User: The target is Gp0.42.

Target sequence: MISAKEARQKLRELHPSEIKCEDVMAELEHLIDLSIEDNKRRVSMKVFTDQVSHTELEVVKEKLEELGYRVKYLPKGPLSNVSMITEIEINVYF

Starting nanobody, numbered sequentially along the chain: DVQLQASGGGSVQAGGSLRLSCVASQNIDNFYYMGWYRQVPGSQRERVALILKYTIEYAGSVEGRFTISRDNAKNSIYLQMNNLKPEDSAVYYCRAFSSPNYWGQGTQVTVSS

Folding the sequences together gives this model.
């Protein structure tokens, strides 16, 4: 039986995401550097559900948690009260 | 050497609009990200807006009124400022984040009641 990590890697290969885990991680690194300069312990990044797959976000969370961050994903919608989720807010605490 | 040229400042009545421009001397894809800062005399510069590859962030005091945008073909970023208030009066600076960081010259924005 393959690991969950291996299964996610197969999903990433079969269903490529427009925005990849590596892209999200690079941007979070810049946001974390800015937060450290500001003497803060939290960053937020919004992504759109049509641009980044759920599988890529699972890998992001795994990588951040391996580095010692606490990670929370919050679903967000546009200002119109739409019931469907269009955005995810990535919150990273340290 | 990177040069950033900020322009578009001026005087406007409260409720008015202004559009700031910042033109870089090189391809802005070479920077990690860019942003707008503002400074009132006697205070430190405050971050107003950032534009990264996938993320746009605003200071809470300007969210919903200001819009940052990018035009890679013109090596430029912009700040559309709507519903301006007297407390928005400041010198506005653009910044490019790289190694090293670069600052533009300021452009004055004055909002009268």
């Amino acid at each position: 039986m393959i690991s969950a990590k291996e299964a996610r890697q197969k999903l990433r290969e079969l269903h490529p995401s427009e925005i990849k885990c590596e892209d999200v991680m690079a941007e979070l690194e810049h946001l974390i550097d800015l937060s450290i300069e500001d003497n803060k312990r939290r960053v937020s990044m919004k992504v759109f559900t049509d641009q980044v797959s759920h599988t890529e976000l699972e890998v992001v969370k795994e990588k951040l948690e391996e580095l010692g961050y606490r990670v929370k994903y919050l679903p967000k919608g546009p200002l119109s009260n739409v019931s469907m989720i269009t955005e995810i807010e990535i919150n990273v605490y340290f | 050497d990177v040069q950033l040229q900020a322009s578009g400042g001026g005087s406007v009545q409260a409720g008015g609009s202004l559009r700031l421009s910042c033109v870089a001397s090189q391809n802005i894809d070479n920077f990690y990200y860019m942003g707008w800062y503002r400074q009132v005399p006697g205070s430190q510069r405050e971050r107003v807006a950032l534009i990264l590859k996938y993320t746009i962030e605003y200071a809470g005091s300007v969210e919903g009124r200001f819009t940052i945008s990018r035009d890679n073909a013109k090596n430029s970023i912009y700040l559309q400022m709507n519903n301006l208030k007297p407390e928005d009066s400041a010198v506005y600076y653009c910044r490019a984040f790289s190694s090293p960081n670069y600052w533009g010259q300021g452009t004055q924005v004055t909002v009268s009641s």

Reply: All structures here are predicted, and the binding outcomes are computed from them rather than measured.

User: Is the binder with Y54->K and T55->M a poorer binder than the starting template?

Reply: Yes, it is predicted to be far poorer. In the template's CDR2, Y54 lies against target I19, D23 and E27, and both swapped residues hydrogen-bond to E27. The variant has no reliable placement. Two long, flexible side chains may fit badly here, but their effects can't be separated.

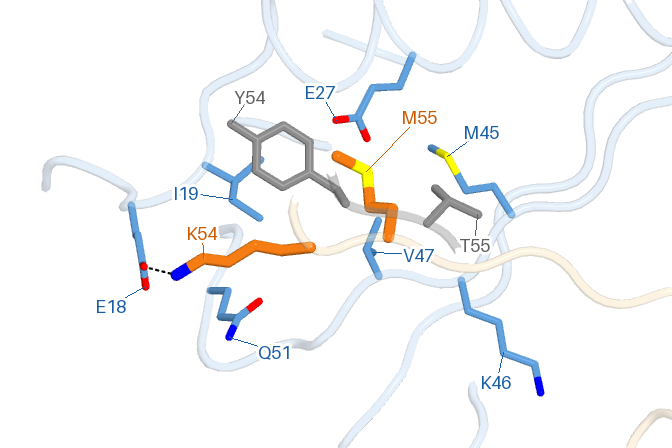
Y54->K and T55->M near target I19, E27 and M45, with old side chains gray, new ones orange and target residues blue. Only one of the repeated predictions is pictured each time, with dashes for its possible hydrogen bonds; a bond that most other predictions lack is treated as absent in the text.

User: I'm thinking about Y32->S and Y33->L. Worth it?

Reply: Probably not; binding is predicted to fall sharply. Both CDR1 tyrosines rest on the target helix at H30, and Y33 also reaches L34. Removing both rings plausibly leaves too little surface against that helix, and no convincing complex emerges.

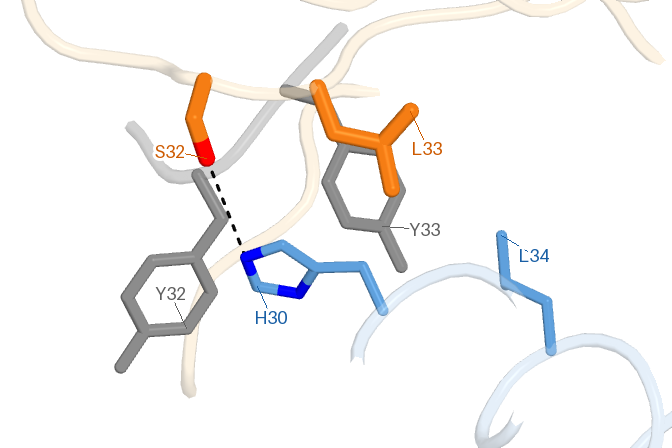
Y32->S and Y33->L beside target H30 and L34.

User: If Y54->F and T55->N were adopted, would they be worth keeping for binding?

Reply: No, predicted binding declines. F54 touches the same target residues as tyrosine, N55 preserves the hydrogen bonds to target E27, and binder K53 even gains a salt bridge with target D23. The contacts don't explain the decline.

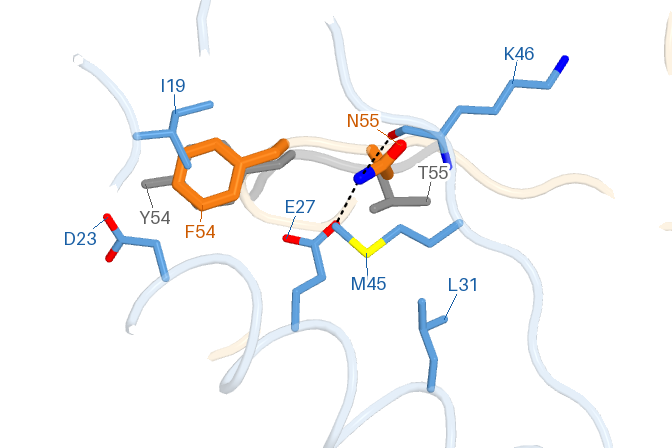
Y54->F and T55->N with target I19, D23, E27 and M45.

User: Does Y33->S with L52->G make a poorer binder than the template?

Reply: Yes, a much poorer one in the prediction. Binder Y33 covers target H30 and L34, while CDR2's L52 covers E27 and L31 on the same helix. Serine and glycine offer almost nothing to pack with, which may be why the model cannot settle on a pose.

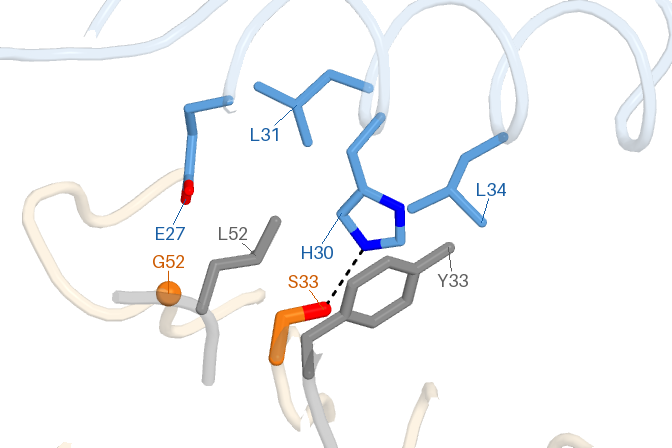
Y33->S and L52->G facing target E27, H30, L31 and L34.

User: What about Y33->I and L52->N? Worth trying?

Reply: Probably not; a large loss of binding is predicted. Again the placement is uncertain. Isoleucine keeps binder position 33 hydrophobic, whereas asparagine brings a polar amide to where leucine meets target L31. That makes N52 the likelier problem, though it isn't isolated.

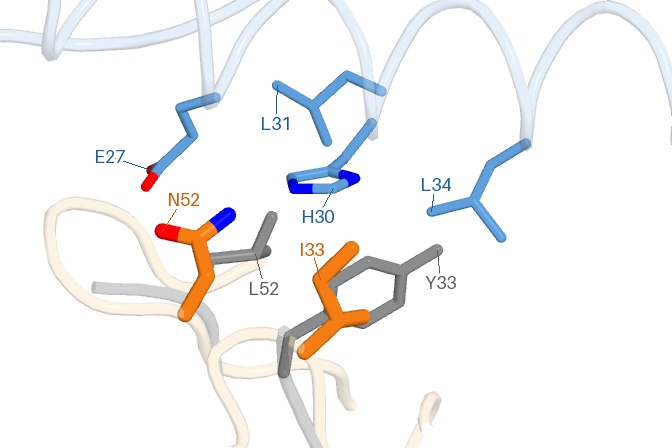
Y33->I and L52->N, overlaid on the template's pose, near target E27, H30, L31 and L34.

User: Would Y33->N and Y54->H be worth keeping?

Reply: No, modelled binding declines steeply. One binder tyrosine lies on target H30 and L34, the other on I19, D23 and E27. Smaller, more polar replacements probably weaken both patches at once, and the variant finds no dependable pose.

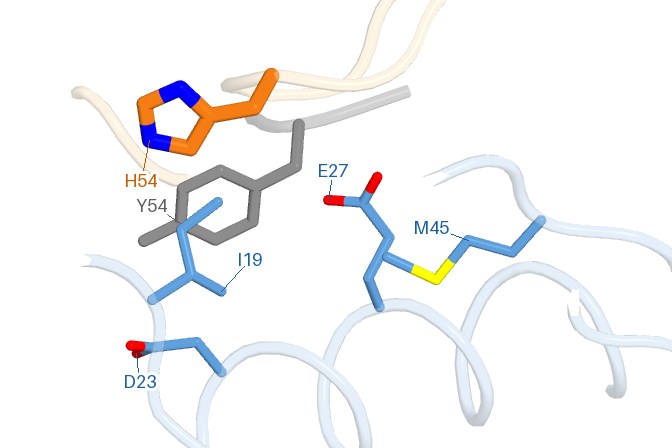
Y54->H, overlaid on the template's pose, beside target I19, D23, E27 and M45.

User: Is the Y54->F, E57->Q variant a poorer binder than the template?

Reply: No, it is predicted to bind better. F54 keeps tyrosine's contacts and adds the target's hydrophobic V24 and M45. In CDR2, E57 only grazes target L31 and S44, but Q57 packs against L31 and hydrogen-bonds to the S44 backbone. Its amide can donate a hydrogen bond, which a carboxylate cannot. Since F54 also appears in the losing third round, Q57 may matter more, but both swaps enter the template.

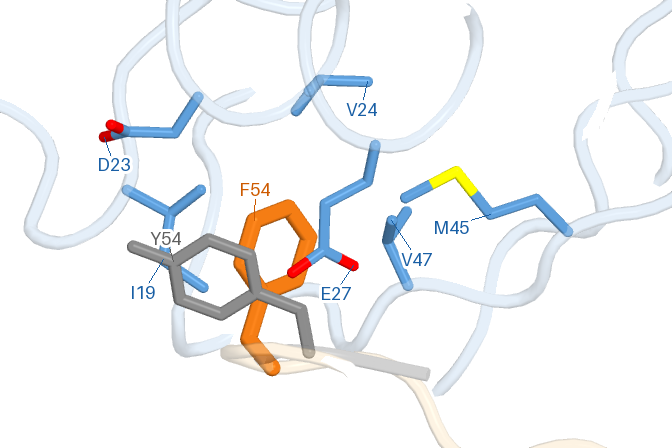
Y54->F among target I19, D23, V24, E27 and M45.

User: I'm considering Y33->I and F54->L. Worth it?

Reply: Probably, yes. A gain in binding is predicted. I33 still covers target H30 and L34, and L54 retains phenylalanine's contacts except V24. Meanwhile binder Y32 gains hydrogen bonding and packing with target E27, and T55 packs against it too. The smaller side chains may let their neighbours settle closer. Both swaps carry forward.

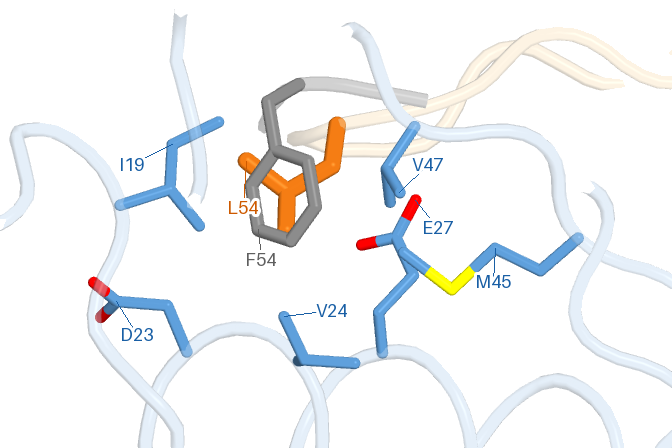
F54->L with target I19, D23, V24, E27 and M45.

User: If Y32->D and L54->Y were adopted, would they be worth keeping?

Reply: No, expected binding drops a long way. D32 hydrogen-bonds to target H30 but gives up tyrosine's bonds and packing with E27. Y54 misses target M45, which leucine reaches, and binder T55 stops packing against E27. Either swap could be responsible.

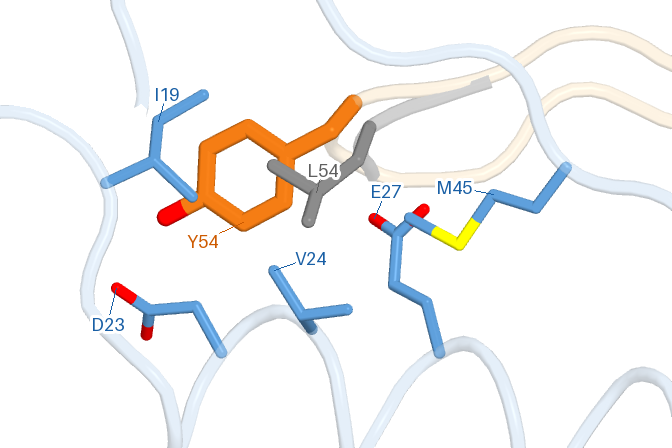
L54->Y near target I19, D23, E27 and M45.

User: Is the Y32->D, I33->Y variant poorer than the template?

Reply: No, it is a better binder in the prediction, and becomes the template. D32 again loses target E27 and just rests on H30. Y33 covers H30 and L34 as isoleucine does, while CDR3's F97 moves from target L34 to H30. The contacts don't clearly account for the gain. They leave open whether the previous round suffers from Y54 or from D32 lacking a neighbouring tyrosine.

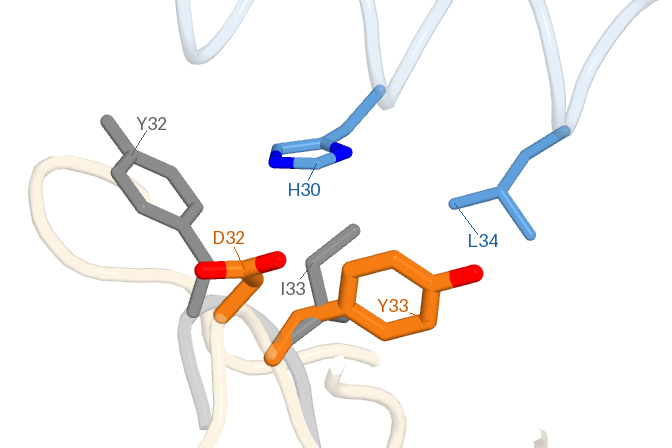
Y32->D and I33->Y at target H30 and L34, with the earlier binder overlaid on the new pose.

User: How about L52->S and T55->K? Worth it?

Reply: Probably not; binding is predicted to fall heavily. Binder L52 sits on target E27 and L31, and T55 hydrogen-bonds to E27 and touches M45. The variant cannot be placed with confidence. Serine likely leaves a gap, and lysine may be too long, however attractive its charge looks beside E27.

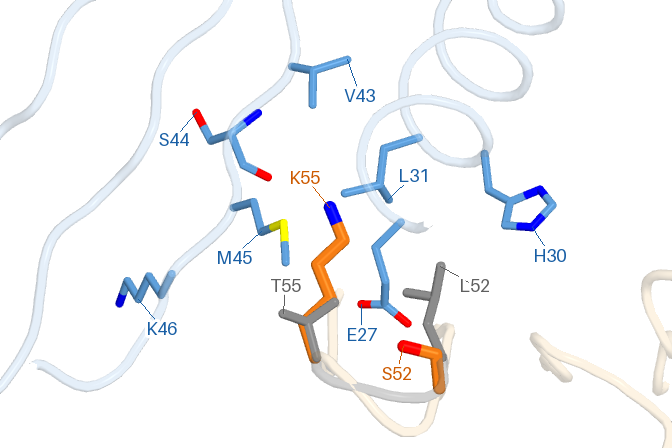
L52->S and T55->K, overlaid on the template's pose, near target E27, L31 and M45.

User: Would adopting R95->D and F97->A pay off for binding?

Reply: No, computed binding declines greatly. In CDR3, R95 forms a salt bridge with target E37 and F97 leans on H30. Neither replacement holds a lasting contact: aspartate shares E37's charge, and alanine is presumably too short. A new hydrogen bond from binder D32 to target H30 doesn't compensate.

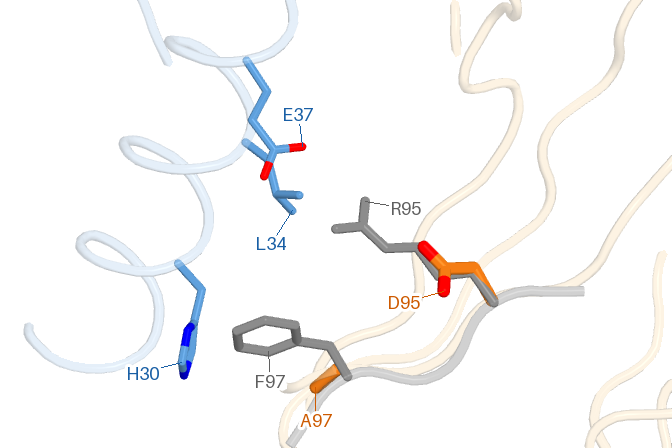
R95->D and F97->A opposite target H30, L34 and E37.

User: Is the binder poorer with Y33->M and F97->V?

Reply: Yes, far poorer by prediction. M33 still touches target H30 and L34, but V97 loses H30. Although D32 gains a hydrogen bond to H30, other binder contacts go: L50 with L34, a T55 hydrogen bond to E27, and the R95 salt bridge with E37. The two rings may help seat the wider interface.

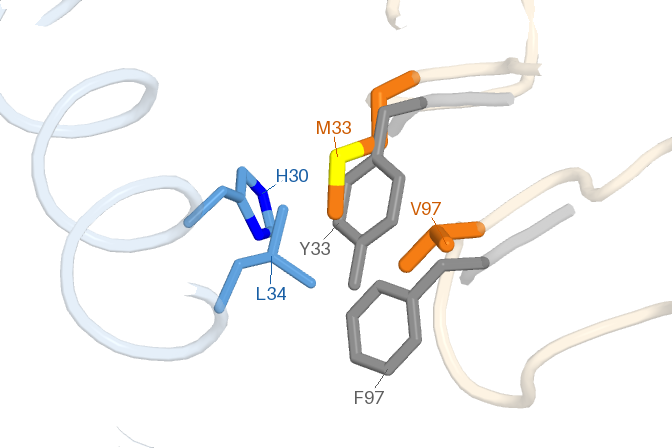
Y33->M and F97->V next to target H30 and L34.

User: I'm thinking about L50->W and Q57->M. Worth it?

Reply: Probably not; a big drop in binding is expected. CDR2's L50 packs against target L34, yet the bulkier tryptophan only brushes L31 and L34, suggesting a poor fit. M57 lacks glutamine's amide, loses the bond to the target's S44 backbone and hardly reaches L31. Framework R47 gains a bond to the target's L34 backbone and a salt bridge with E37, which is not enough.

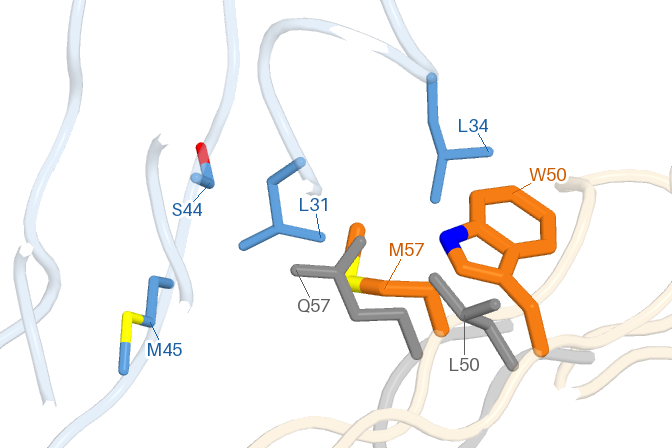
L50->W and Q57->M around target L31, L34, S44 and M45.

User: If Y33->M and R95->L were adopted, would they be worth keeping?

Reply: No, predicted binding declines. M33 keeps target H30 and L34, but uncharged L95 cannot replace the salt bridge with E37, and binder F97 slides from H30 to L34. As in the other M33 variant, binder L50 leaves L34 and T55 loses a hydrogen bond to E27, hinting that methionine causes those shifts.

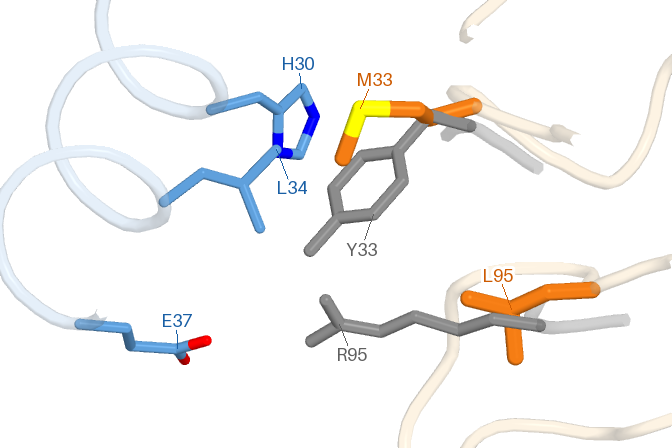
Y33->M and R95->L with target H30, L34 and E37.

User: Is the L52->A, T55->N variant a poorer binder than the template?

Reply: Yes, it is predicted to be much poorer. No trustworthy pose remains to show the contacts with target E27, L31 and M45. N55 is compatible with a pose in the third round, so suspicion falls on the truncated binder position 52, though it is never swapped alone.

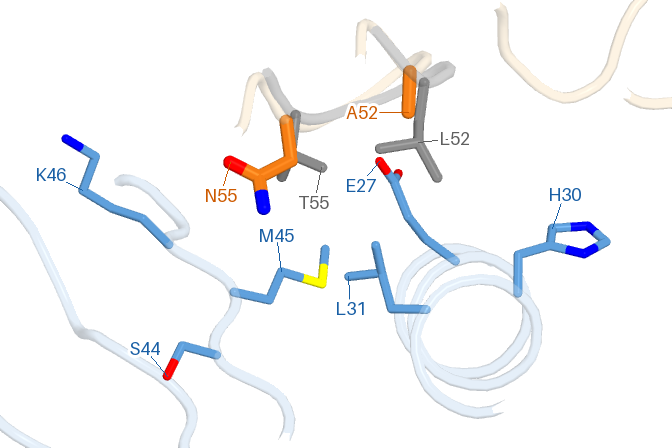
L52->A and T55->N, overlaid on the template's pose, near target E27, L31 and M45.

User: What about T55->G by itself? Worth it?

Reply: Probably, yes. Binding is predicted to improve, and G55 joins the template. Glycine keeps the backbone bond to target E27 but loses threonine's side-chain bond and its contact with M45. The pose shifts: binder I56 now pairs backbone to backbone with K46 on a target strand and packs against F48, and L54 trades target I19 for K20. Binder L50 and L52 let go of target L34 and L31. Removing the side chain plausibly lets CDR2 approach the strand.

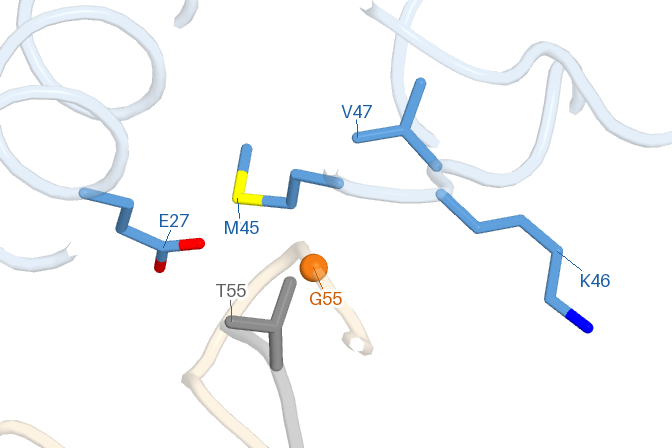
T55->G beside target E27, M45, K46 and V47.

User: Would K53->R and L54->Y be worth keeping?

Reply: No, modelled binding declines sharply. In CDR2, R53 makes the same backbone bond to target E27 as lysine. Y54 touches target I19 but loses leucine's contacts with K20, V24 and V52, and binder D32 leaves target H30. Both rounds that restore Y54 fare badly, suggesting it suits this patch less than leucine, though each includes another swap.

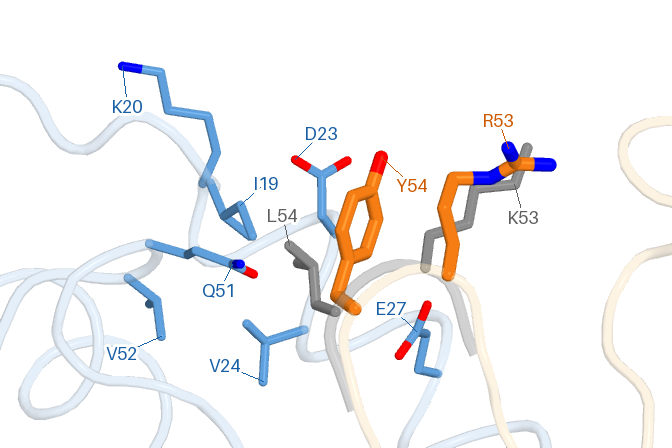
K53->R and L54->Y among target I19, K20, D23, V24, E27 and V52.

User: Is the I56->N variant a poorer binder than the template?

Reply: Yes, a far poorer one in the prediction. N56 loses both the packing on target F48 and the backbone pairing with K46. The pose moves, and binder L52 and G55 lose their hold on target E27. Asparagine has the same backbone groups, so isoleucine's hydrophobic, strand-favoring side chain probably holds the pairing in place.

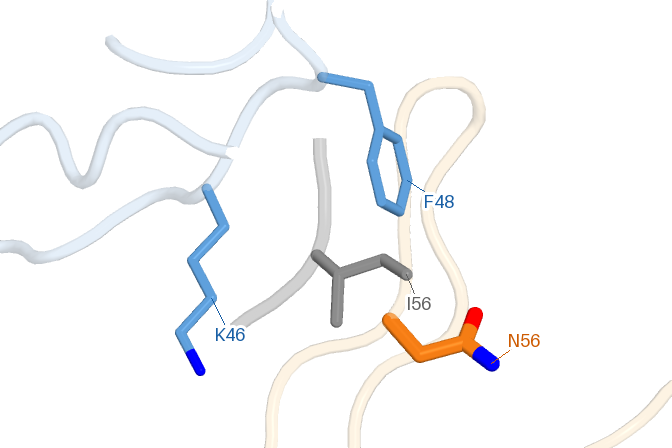
I56->N near target K46 and F48.

User: Which design is best overall, and what does this target want?

Reply: The best is the template carrying Y32->D, Y54->L, T55->G and E57->Q relative to the start. It is predicted to bind far better than the starting nanobody, with a confidently modelled interface.

Its sequence: DVQLQASGGGSVQAGGSLRLSCVASQNIDNFDYMGWYRQVPGSQRERVALILKLGIQYAGSVEGRFTISRDNAKNSIYLQMNNLKPEDSAVYYCRAFSSPNYWGQGTQVTVSS

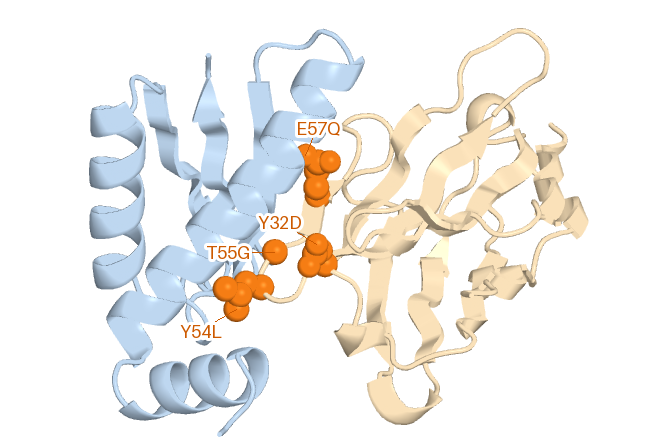
The whole final complex, with the target pale blue, the binder pale orange and side chains that differ from the start as orange spheres.

The predictions favor a binder whose CDR2 spans the target's helix and neighbouring strand. Binder positions 53 to 55 anchor on target E27 through backbone hydrogen bonds. They work with leucine at 52 against E27, leucine at 54 in the patch around target V24, and glycine at 55. Position 56 favors a hydrophobic side chain against target F48, alongside backbone pairing with K46, and 57 favors glutamine's amide at the target's S44 backbone.

Further along the helix, the predictions favor aromatic binder residues at 33 and 97 over target H30, with Y33 also covering L34, although isoleucine can serve at 33. Aspartate works at 32 beside Y33. Framework R47 supplies a salt bridge to target D38, and both variants that remove binder R95 are predicted to bind worse.

The predictions disfavor small or polar residues at binder position 52, long side chains at 55, asparagine at 56, a return to tyrosine at 54, tryptophan at 50 paired with methionine at 57, and shrinking F97. Only the swaps to G55 and N56 stand alone, so the other preferences are inferences from paired swaps.